The target was a leucine-rich repeat (LRR) protein from the FCB group.

Target sequence: MRNKLLILSCFLSISFWAQNTYVPDDNFEQALIDLGYDNVLDDYVLTSNITNVTSLQISNKGIQDLTGIESFTSLQQLFYIIMY

Starting antibody Fv, with the heavy (H:) and light (L:) chains each numbered sequentially: VH: DVQLQESGPSLVKPSQTLSLTCSVTGDSVTSGYYSWIRKFPGNRLEYMGYVSNEGGTGYNPSLKSRISITRDTSKNQYYLDLNSVTTEDTATYYCANDDTGYWGQGTLVTVSA VL: DIVLTQSPATLSVTPGNSVSLSCRASQSISSILHWYQQKSHESPRLLIKAASTLESGIPSRFSGSGSGTDFTLSINSVETEDFGMYFCQQLFKMPPTFGGGTKLEIK

Folding the sequences together gives this model.
Amino acid sequence: MRNKLLILSCFLSISFWAQNTYVPDDNFEQALIDLGYDNVLDDYVLTSNITNVTSLQISNKGIQDLTGIESFTSLQQLFYIIMY
Amino acid sequence: DVQLQESGPSLVKPSQTLSLTCSVTGDSVTSGYYSWIRKFPGNRLEYMGYVSNEGGTGYNPSLKSRISITRDTSKNQYYLDLNSVTTEDTATYYCANDDTGYWGQGTLVTVSA
Amino acid sequence: DIVLTQSPATLSVTPGNSVSLSCRASQSISSILHWYQQKSHESPRLLIKAASTLESGIPSRFSGSGSGTDFTLSINSVETEDFGMYFCQQLFKMPPTFGGGTKLEIK
């Protein structure tokens, strides 16, 4: 009985854990905040906010590291330094 | 079609400033990202930096204390200044439009006493 | 800096045969990789952007593939105008870096 309750608590905790994308470049994260995909500068963006983004315009933001872009799995257009 | 042409001295003495001009035709220097890239003897390419469509710049950290990229929109030109050159700065210098992937023909600059 | 390692350094091919050129990144760069061609006495020419997108005006015999660290440029049925140098470039993290190049030459 005690083991079944612990397993249920673990499953519920795992089930409600939000997936976050690491975005270490603060200028990149700020650009995502400005576009409405993130709300706080904490090196993370909620992955579900960005998986359906098809066009991302982040030119002239001083971004030097695109870590996190790999989670934009629907991305078709990226405007950064030289993206076509 | 965008065309780019590099111009400037082919010989520069050590410790001097290397100054190059890129003349852009067929599009505005304000319509995209324009960069400087150099090719060393032995075919190694190095991205030096850019000027953006809005006039902002970004530089390779290895060069940031010595490099300046500027533009003159009335002449439709942009410029490279590289200070305090050494013989290791001997290379073919290219200007390029980063948005279209068009490069100039390149100009060889030799740094020699 | 992100190092791009291209192999082979030289690739000899008879026109009409197909080839593949490799570019390997020292860390994941997602798909943020371009391929350039440079023929003798010419400026570099963009072939493939973002690992797999063919640039306008480039023959369809060129194609690109890969993601993460391993990337390939493929040329089906090499033509005589294809001989020259091929470079990969990453734009994932500043500074953008280039591979050392592959020379494609006639066998």

Every structure and binding outcome described here was predicted by computation, and none was measured.

The first variant combined H:p.Glu54Asp in CDR-H2 with H:p.Asp99Asn in CDR-H3. H:Glu54 had rested against target Asn60, and the backbone of H:Asp99 had hydrogen-bonded to target Tyr84. Once both swaps were made, the binder was predicted to grip more tightly than the starting design, and it became the baseline. H:Asp54 made no lasting contact, but H:Asn99 hydrogen-bonded to the backbone of target Ile81, and L:Lys49 reached Ile82. A neutral amide, able to donate a hydrogen bond, may have suited this greasy loop better than a carboxylate.

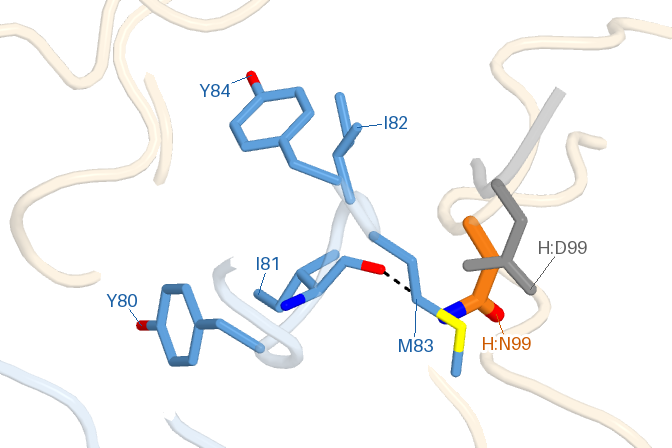
H:p.Asp99Asn beside target Tyr80 to Tyr84, with the old side chain in gray, the new one in orange and target residues in blue. Throughout, dashed lines are the polar contacts of just the one model drawn; the text goes by what most predictions agree on, which may be fewer bonds.

Next came L:p.Phe92Arg in CDR-L3. The phenylalanine had lain against target Leu66, Thr67 and Ile69, with a main-chain hydrogen bond to Leu66. The swap was predicted to be strongly unfavorable for binding. The binder could no longer be placed reliably, so there were no new contacts to read. A charged guanidinium was presumably a poor substitute for a ring on this largely nonpolar patch.

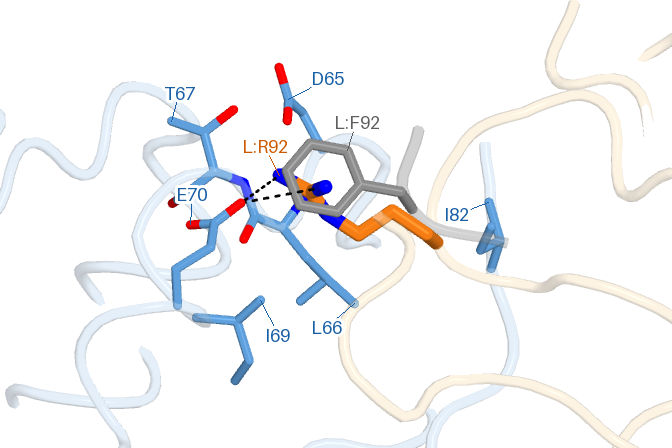
L:p.Phe92Arg with target Leu66, Thr67, Ile69 and Glu70.

L:p.His34Ile in CDR-L1 was paired with L:p.Lys93Thr in CDR-L3. The histidine had touched target Ile82, while the lysine had formed a salt bridge with target Asp65. The computed outcome was a loss of binding. L:Ile34 still met Ile82 and L:Thr93 still met Asp65, but the salt bridge was gone, as were the contacts of L:Lys49 with Ile82 and L:Leu91 with Ile81. The missing charge was a plausible cause, though the two swaps could not be separated.

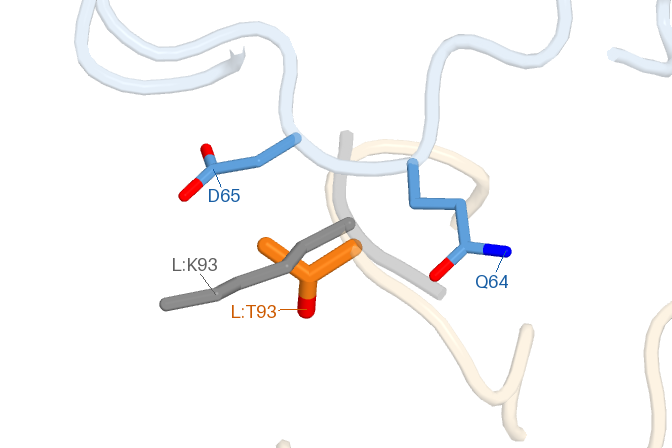
L:p.Lys93Thr with target Gln64 and Asp65.

L:p.Phe92Ile put a branched aliphatic group in place of the ring that covered target Leu66, Thr67 and Ile69. After this swap, the predicted affinity was lower. Isoleucine kept the main-chain bond and the packing on Leu66 and Ile69, but missed Thr67. Although H:Asp54 now touched Asn60, L:Ile32 let go of Leu66, L:Lys49 of Ile82 and L:Leu91 of Ile81. Hydrophobicity alone was apparently not enough without the breadth of the ring.

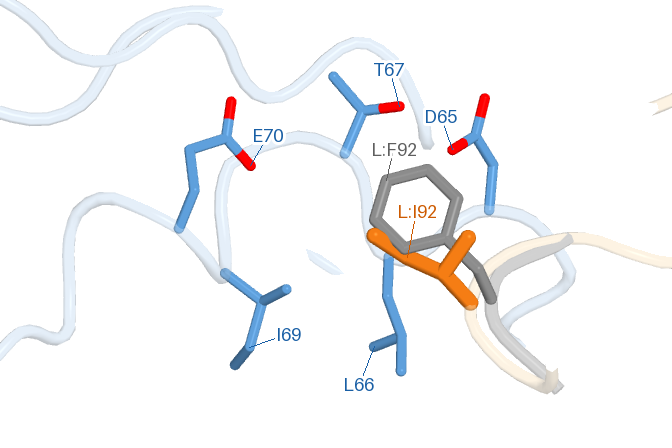
L:p.Phe92Ile with target Leu66, Thr67 and Ile69.

L:p.Phe92Lys replaced the same ring, on the same patch, with a flexible cation. For this variant, the modelled interface bound worse. Lysine held on to target Leu66 and found a salt bridge with Glu70 in the adjoining helix, but gave up Thr67 and Ile69. H:Tyr33 and H:Asp98 picked up Tyr84, while H:Asp98 and H:Asn99 lost Ile81 and L:Lys49 lost Ile82. The new ion pair seemingly could not repay the lost packing.

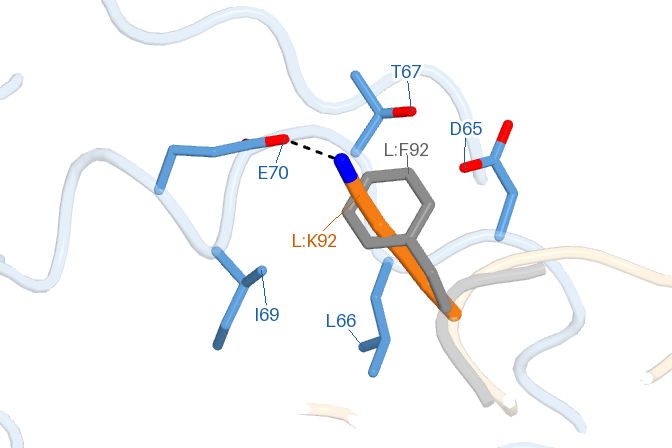
L:p.Phe92Lys with target Leu66, Thr67, Ile69 and Glu70.

H:p.Asn99Tyr was tested alongside L:p.Met94Asn in CDR-L3. H:Asn99 had bonded to the backbone of target Ile81, and L:Met94 had held target Gln64 through packing and a main-chain hydrogen bond. With both in place, the binder was expected to grip more loosely than the baseline. H:Tyr99 found no steady partner, whereas L:Asn94 kept Gln64 and added Tyr84. The pose moved, bringing Tyr84 against H:Tyr50 and L:Pro96 and away from L:Ala50, and taking Ile82 from L:His34 and L:Lys49. Either swap could have unsettled that loop.

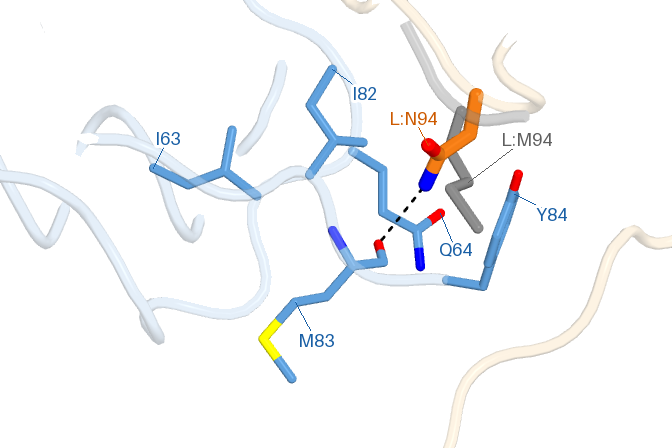
L:p.Met94Asn with target Gln64, Met83 and Tyr84.

L:p.Lys93His changed only the residue that had packed and paired with target Asp65. It was computed to be highly unfavorable for binding, and no trustworthy pose emerged. Histidine is shorter than lysine and mostly uncharged at neutral pH, so it probably could not sustain the salt bridge. This agreed with the earlier threonine variant, although charge alone did not explain why histidine fared so much worse.

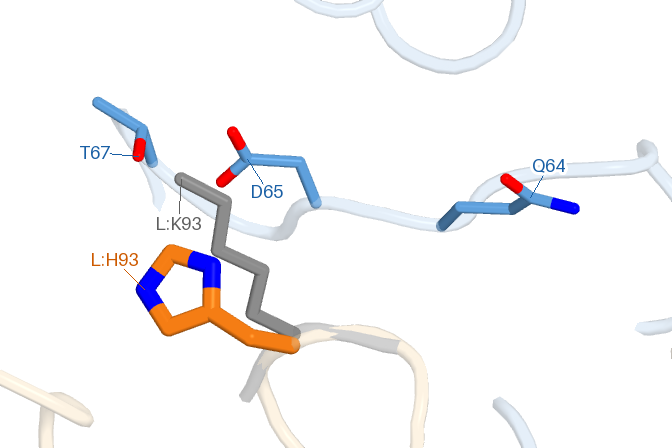
L:p.Lys93His laid onto the earlier design's pose, with target Gln64, Asp65 and Thr67.

H:p.Asp54Glu restored the original residue at a position where aspartate had no persistent target contact. The predicted outcome was no real change in binding, and the baseline kept its aspartate. Glutamate did not settle on the target either. Because the two acids were interchangeable here, the gain in the first variant most likely belonged to H:p.Asp99Asn.

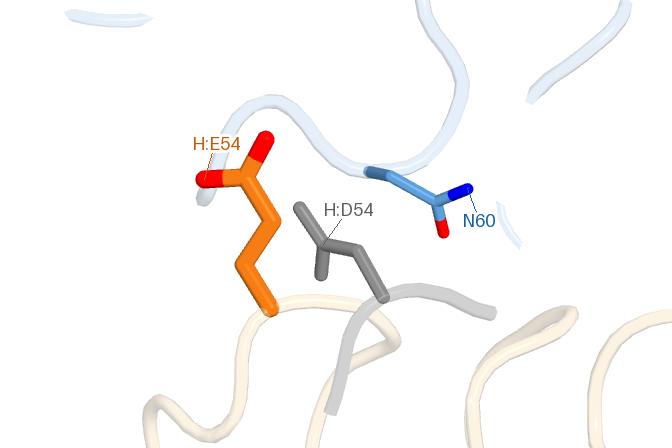
H:p.Asp54Glu with target Asn60.

L:p.Phe92Val set a small branched side chain where the ring had spanned target Leu66, Thr67 and Ile69. Afterward, the computed affinity was far lower, and the placement of the binder was uncertain. Valine has even less reach than isoleucine and presumably left more of the patch uncovered.

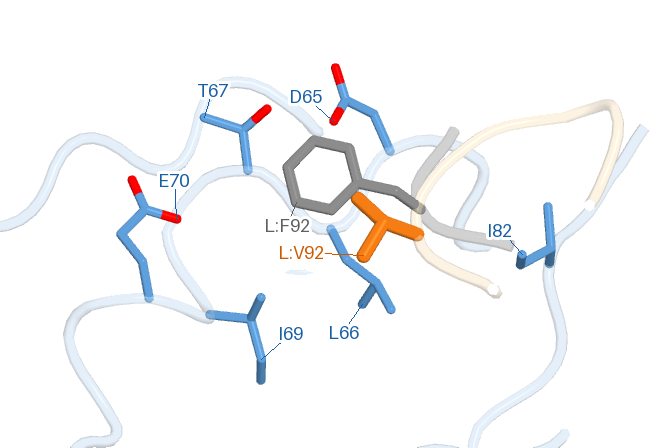
L:p.Phe92Val with target Leu66, Thr67 and Ile69.

L:p.Phe92Trp and L:p.Met94Phe together enlarged the CDR-L3 residues that had met target Leu66, Thr67 and Ile69 on one side and Gln64 on the other. For this variant, the interface was predicted to bind much worse, with no dependable pose. The extra bulk may have crowded a loop whose backbone lay close against the target's, but neither swap could be singled out.

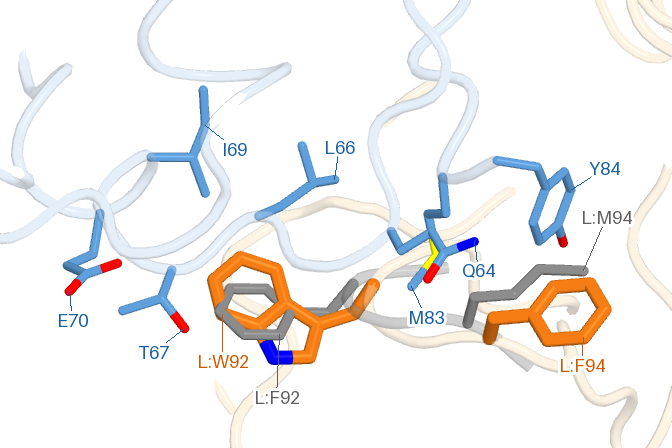
L:p.Phe92Trp and L:p.Met94Phe with target Gln64, Leu66, Thr67, Ile69 and Tyr84.

L:p.Ala50Tyr in CDR-L2 replaced a methyl group that had touched target Tyr84. Once it was made, the binder was predicted to grip about as tightly as the baseline, and the swap was not kept. The tyrosine lay instead against Leu78 in a target strand, while L:Leu91 lost Ile81. There seemed to be room for a ring, but it only traded contacts.

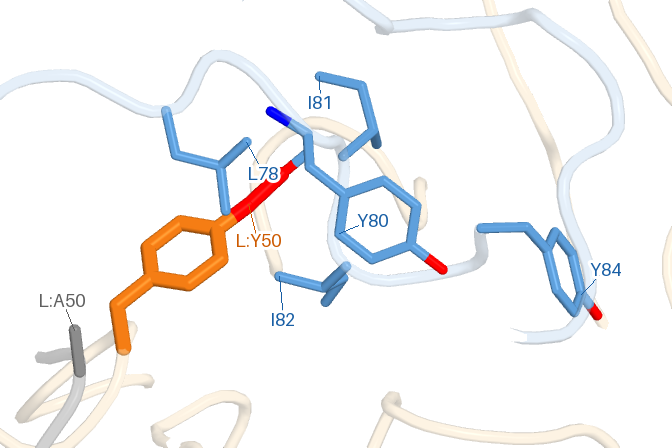
L:p.Ala50Tyr with target Leu78, Ile81 and Tyr84.

H:p.Tyr33Asn in CDR-H1 came together with L:p.Phe92Ser. The tyrosine had leaned on target Asn60 and Ile81, and the phenylalanine on Leu66, Thr67 and Ile69. The pair was predicted to be very unfavorable for binding and gave no credible pose. Given the other results at L:Phe92, a small polar serine there could have been enough, so little was learned about H:Tyr33.

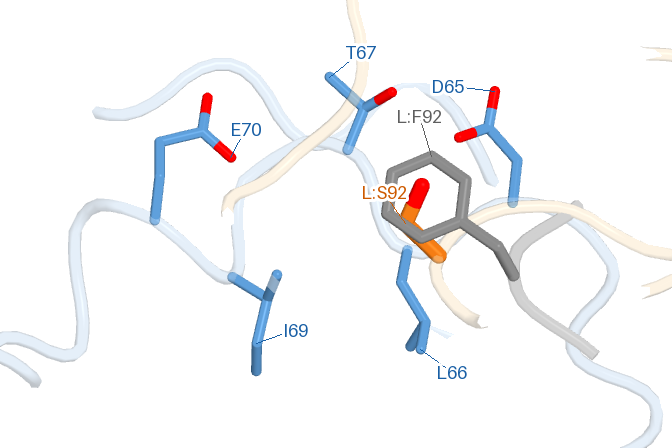
L:p.Phe92Ser with target Leu66, Thr67 and Ile69.

H:p.Tyr33Glu then altered that tyrosine alone, removing its ring from target Asn60 and Ile81. The modelled outcome was essentially unchanged binding, and the baseline stood. Glutamate only grazed those residues, which suggested that the tyrosine's contacts contributed little in this baseline.

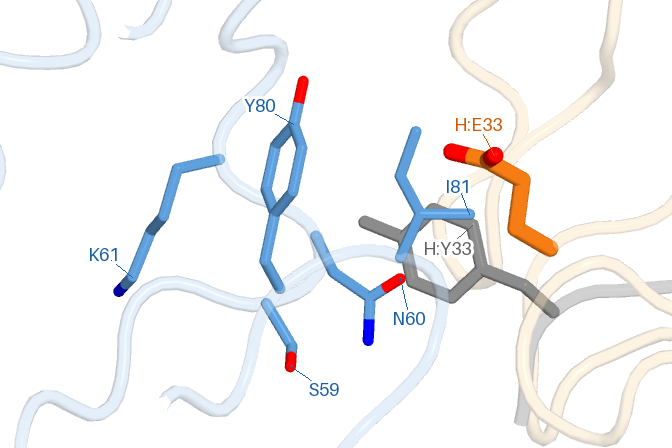
H:p.Tyr33Glu with target Ser59, Asn60 and Ile81.

H:p.Gly58Tyr added a side chain at a CDR-H2 position that had made no regular contact with the target. After this swap, the predicted affinity was higher, and the variant became the baseline. The ring settled against target Gln64, already held by L:Met94, and H:Asn53 gained a hydrogen bond to Asn60. The tyrosine probably filled unused space, offering a flat face to the glutamine without displacing an existing partner.

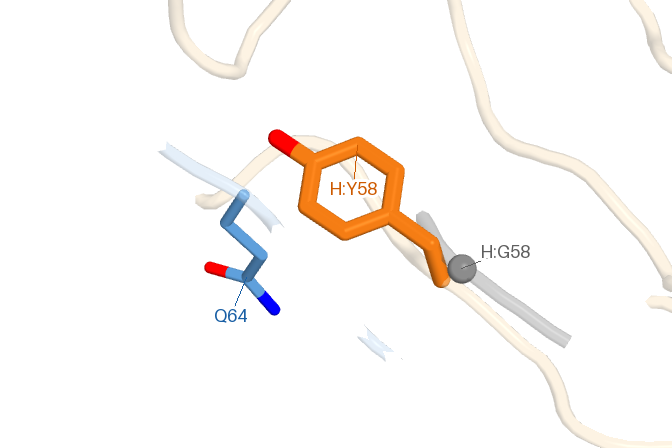
H:p.Gly58Tyr with target Gln64.

On that background, H:p.Tyr33Leu was combined with L:p.Met94Gly. The tyrosine had bonded to the backbone of target Asn60 and touched Ile81, while the methionine had held Gln64. For this variant, the computed interface bound far worse. The pose shifted, with H:Leu33 meeting Tyr84 and L:Gly94 keeping only the main-chain bond to Gln64. H:Asn53 lost its bond to Asn60, and H:Asp98 and H:Asn99 lost Ile81. Since position 33 had tolerated glutamate, lost packing and added flexibility at L:Gly94 were a reasonable suspicion, though an untested one.

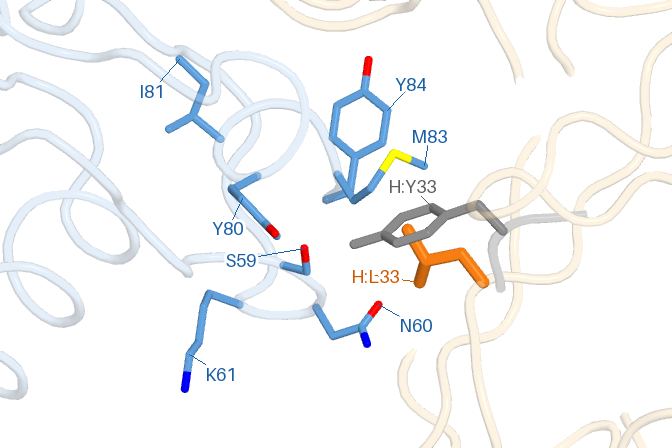
H:p.Tyr33Leu with target Asn60, Ile81 and Tyr84.

L:p.His34Met exchanged the imidazole that had rested on target Ile82 for a thioether. Once this swap was made, the binder was predicted to grip more tightly than the baseline, and it was carried forward. Methionine kept the Ile82 contact, and H:Tyr50 came against Ile81. A pliable nonpolar chain probably matched the target's isoleucine better than a polar ring did. Isoleucine at this position had been tried only alongside the loss of L:Lys93, so its own merit remained unknown.

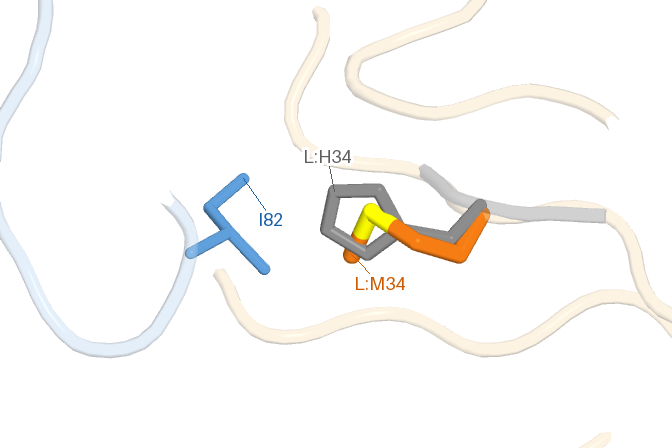
L:p.His34Met with target Ile82.

That variant was the best overall, carrying H:p.Glu54Asp, H:p.Gly58Tyr, H:p.Asp99Asn and L:p.His34Met. It had a confidently modelled interface and was predicted to bind far better than the starting design.

Final sequence: VH: DVQLQESGPSLVKPSQTLSLTCSVTGDSVTSGYYSWIRKFPGNRLEYMGYVSNDGGTYYNPSLKSRISITRDTSKNQYYLDLNSVTTEDTATYYCANDNTGYWGQGTLVTVSA VL: DIVLTQSPATLSVTPGNSVSLSCRASQSISSILMWYQQKSHESPRLLIKAASTLESGIPSRFSGSGSGTDFTLSINSVETEDFGMYFCQQLFKMPPTFGGGTKLEIK

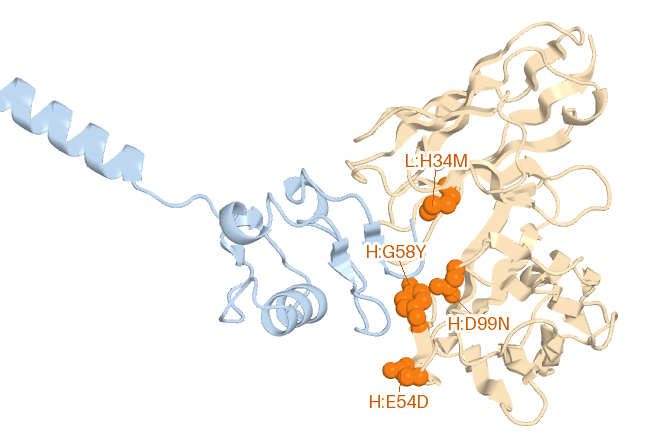
The whole final complex, with the target in pale blue, the binder in pale orange and the side chains that differ from the start as orange spheres.

Taken together, the predictions favored a binder that held two stretches of the target. Along Gln64 to Ile69, CDR-L3 supplied main-chain hydrogen bonds to Gln64 and Leu66, with L:Phe92 covering the nonpolar patch and L:Lys93 pairing with Asp65. Gln64 was best served by L:Met94 together with an aromatic ring at H:Tyr58. Along Ile81 to Tyr84, the models favored nonpolar packing from L:Met34, L:Leu91 and H:Tyr50, and a neutral amide at H:Asn99 for the Ile81 backbone.

The substitutions tried at H:Asp54 and L:Ala50, and glutamate at H:Tyr33, made little predicted difference. The models argued most clearly against smaller or charged replacements for L:Phe92, even one that reached target Glu70, and against removing the positive charge at L:Lys93. Added bulk at L:Phe92 and changes to L:Met94 also looked risky, though these were seen only in combined swaps.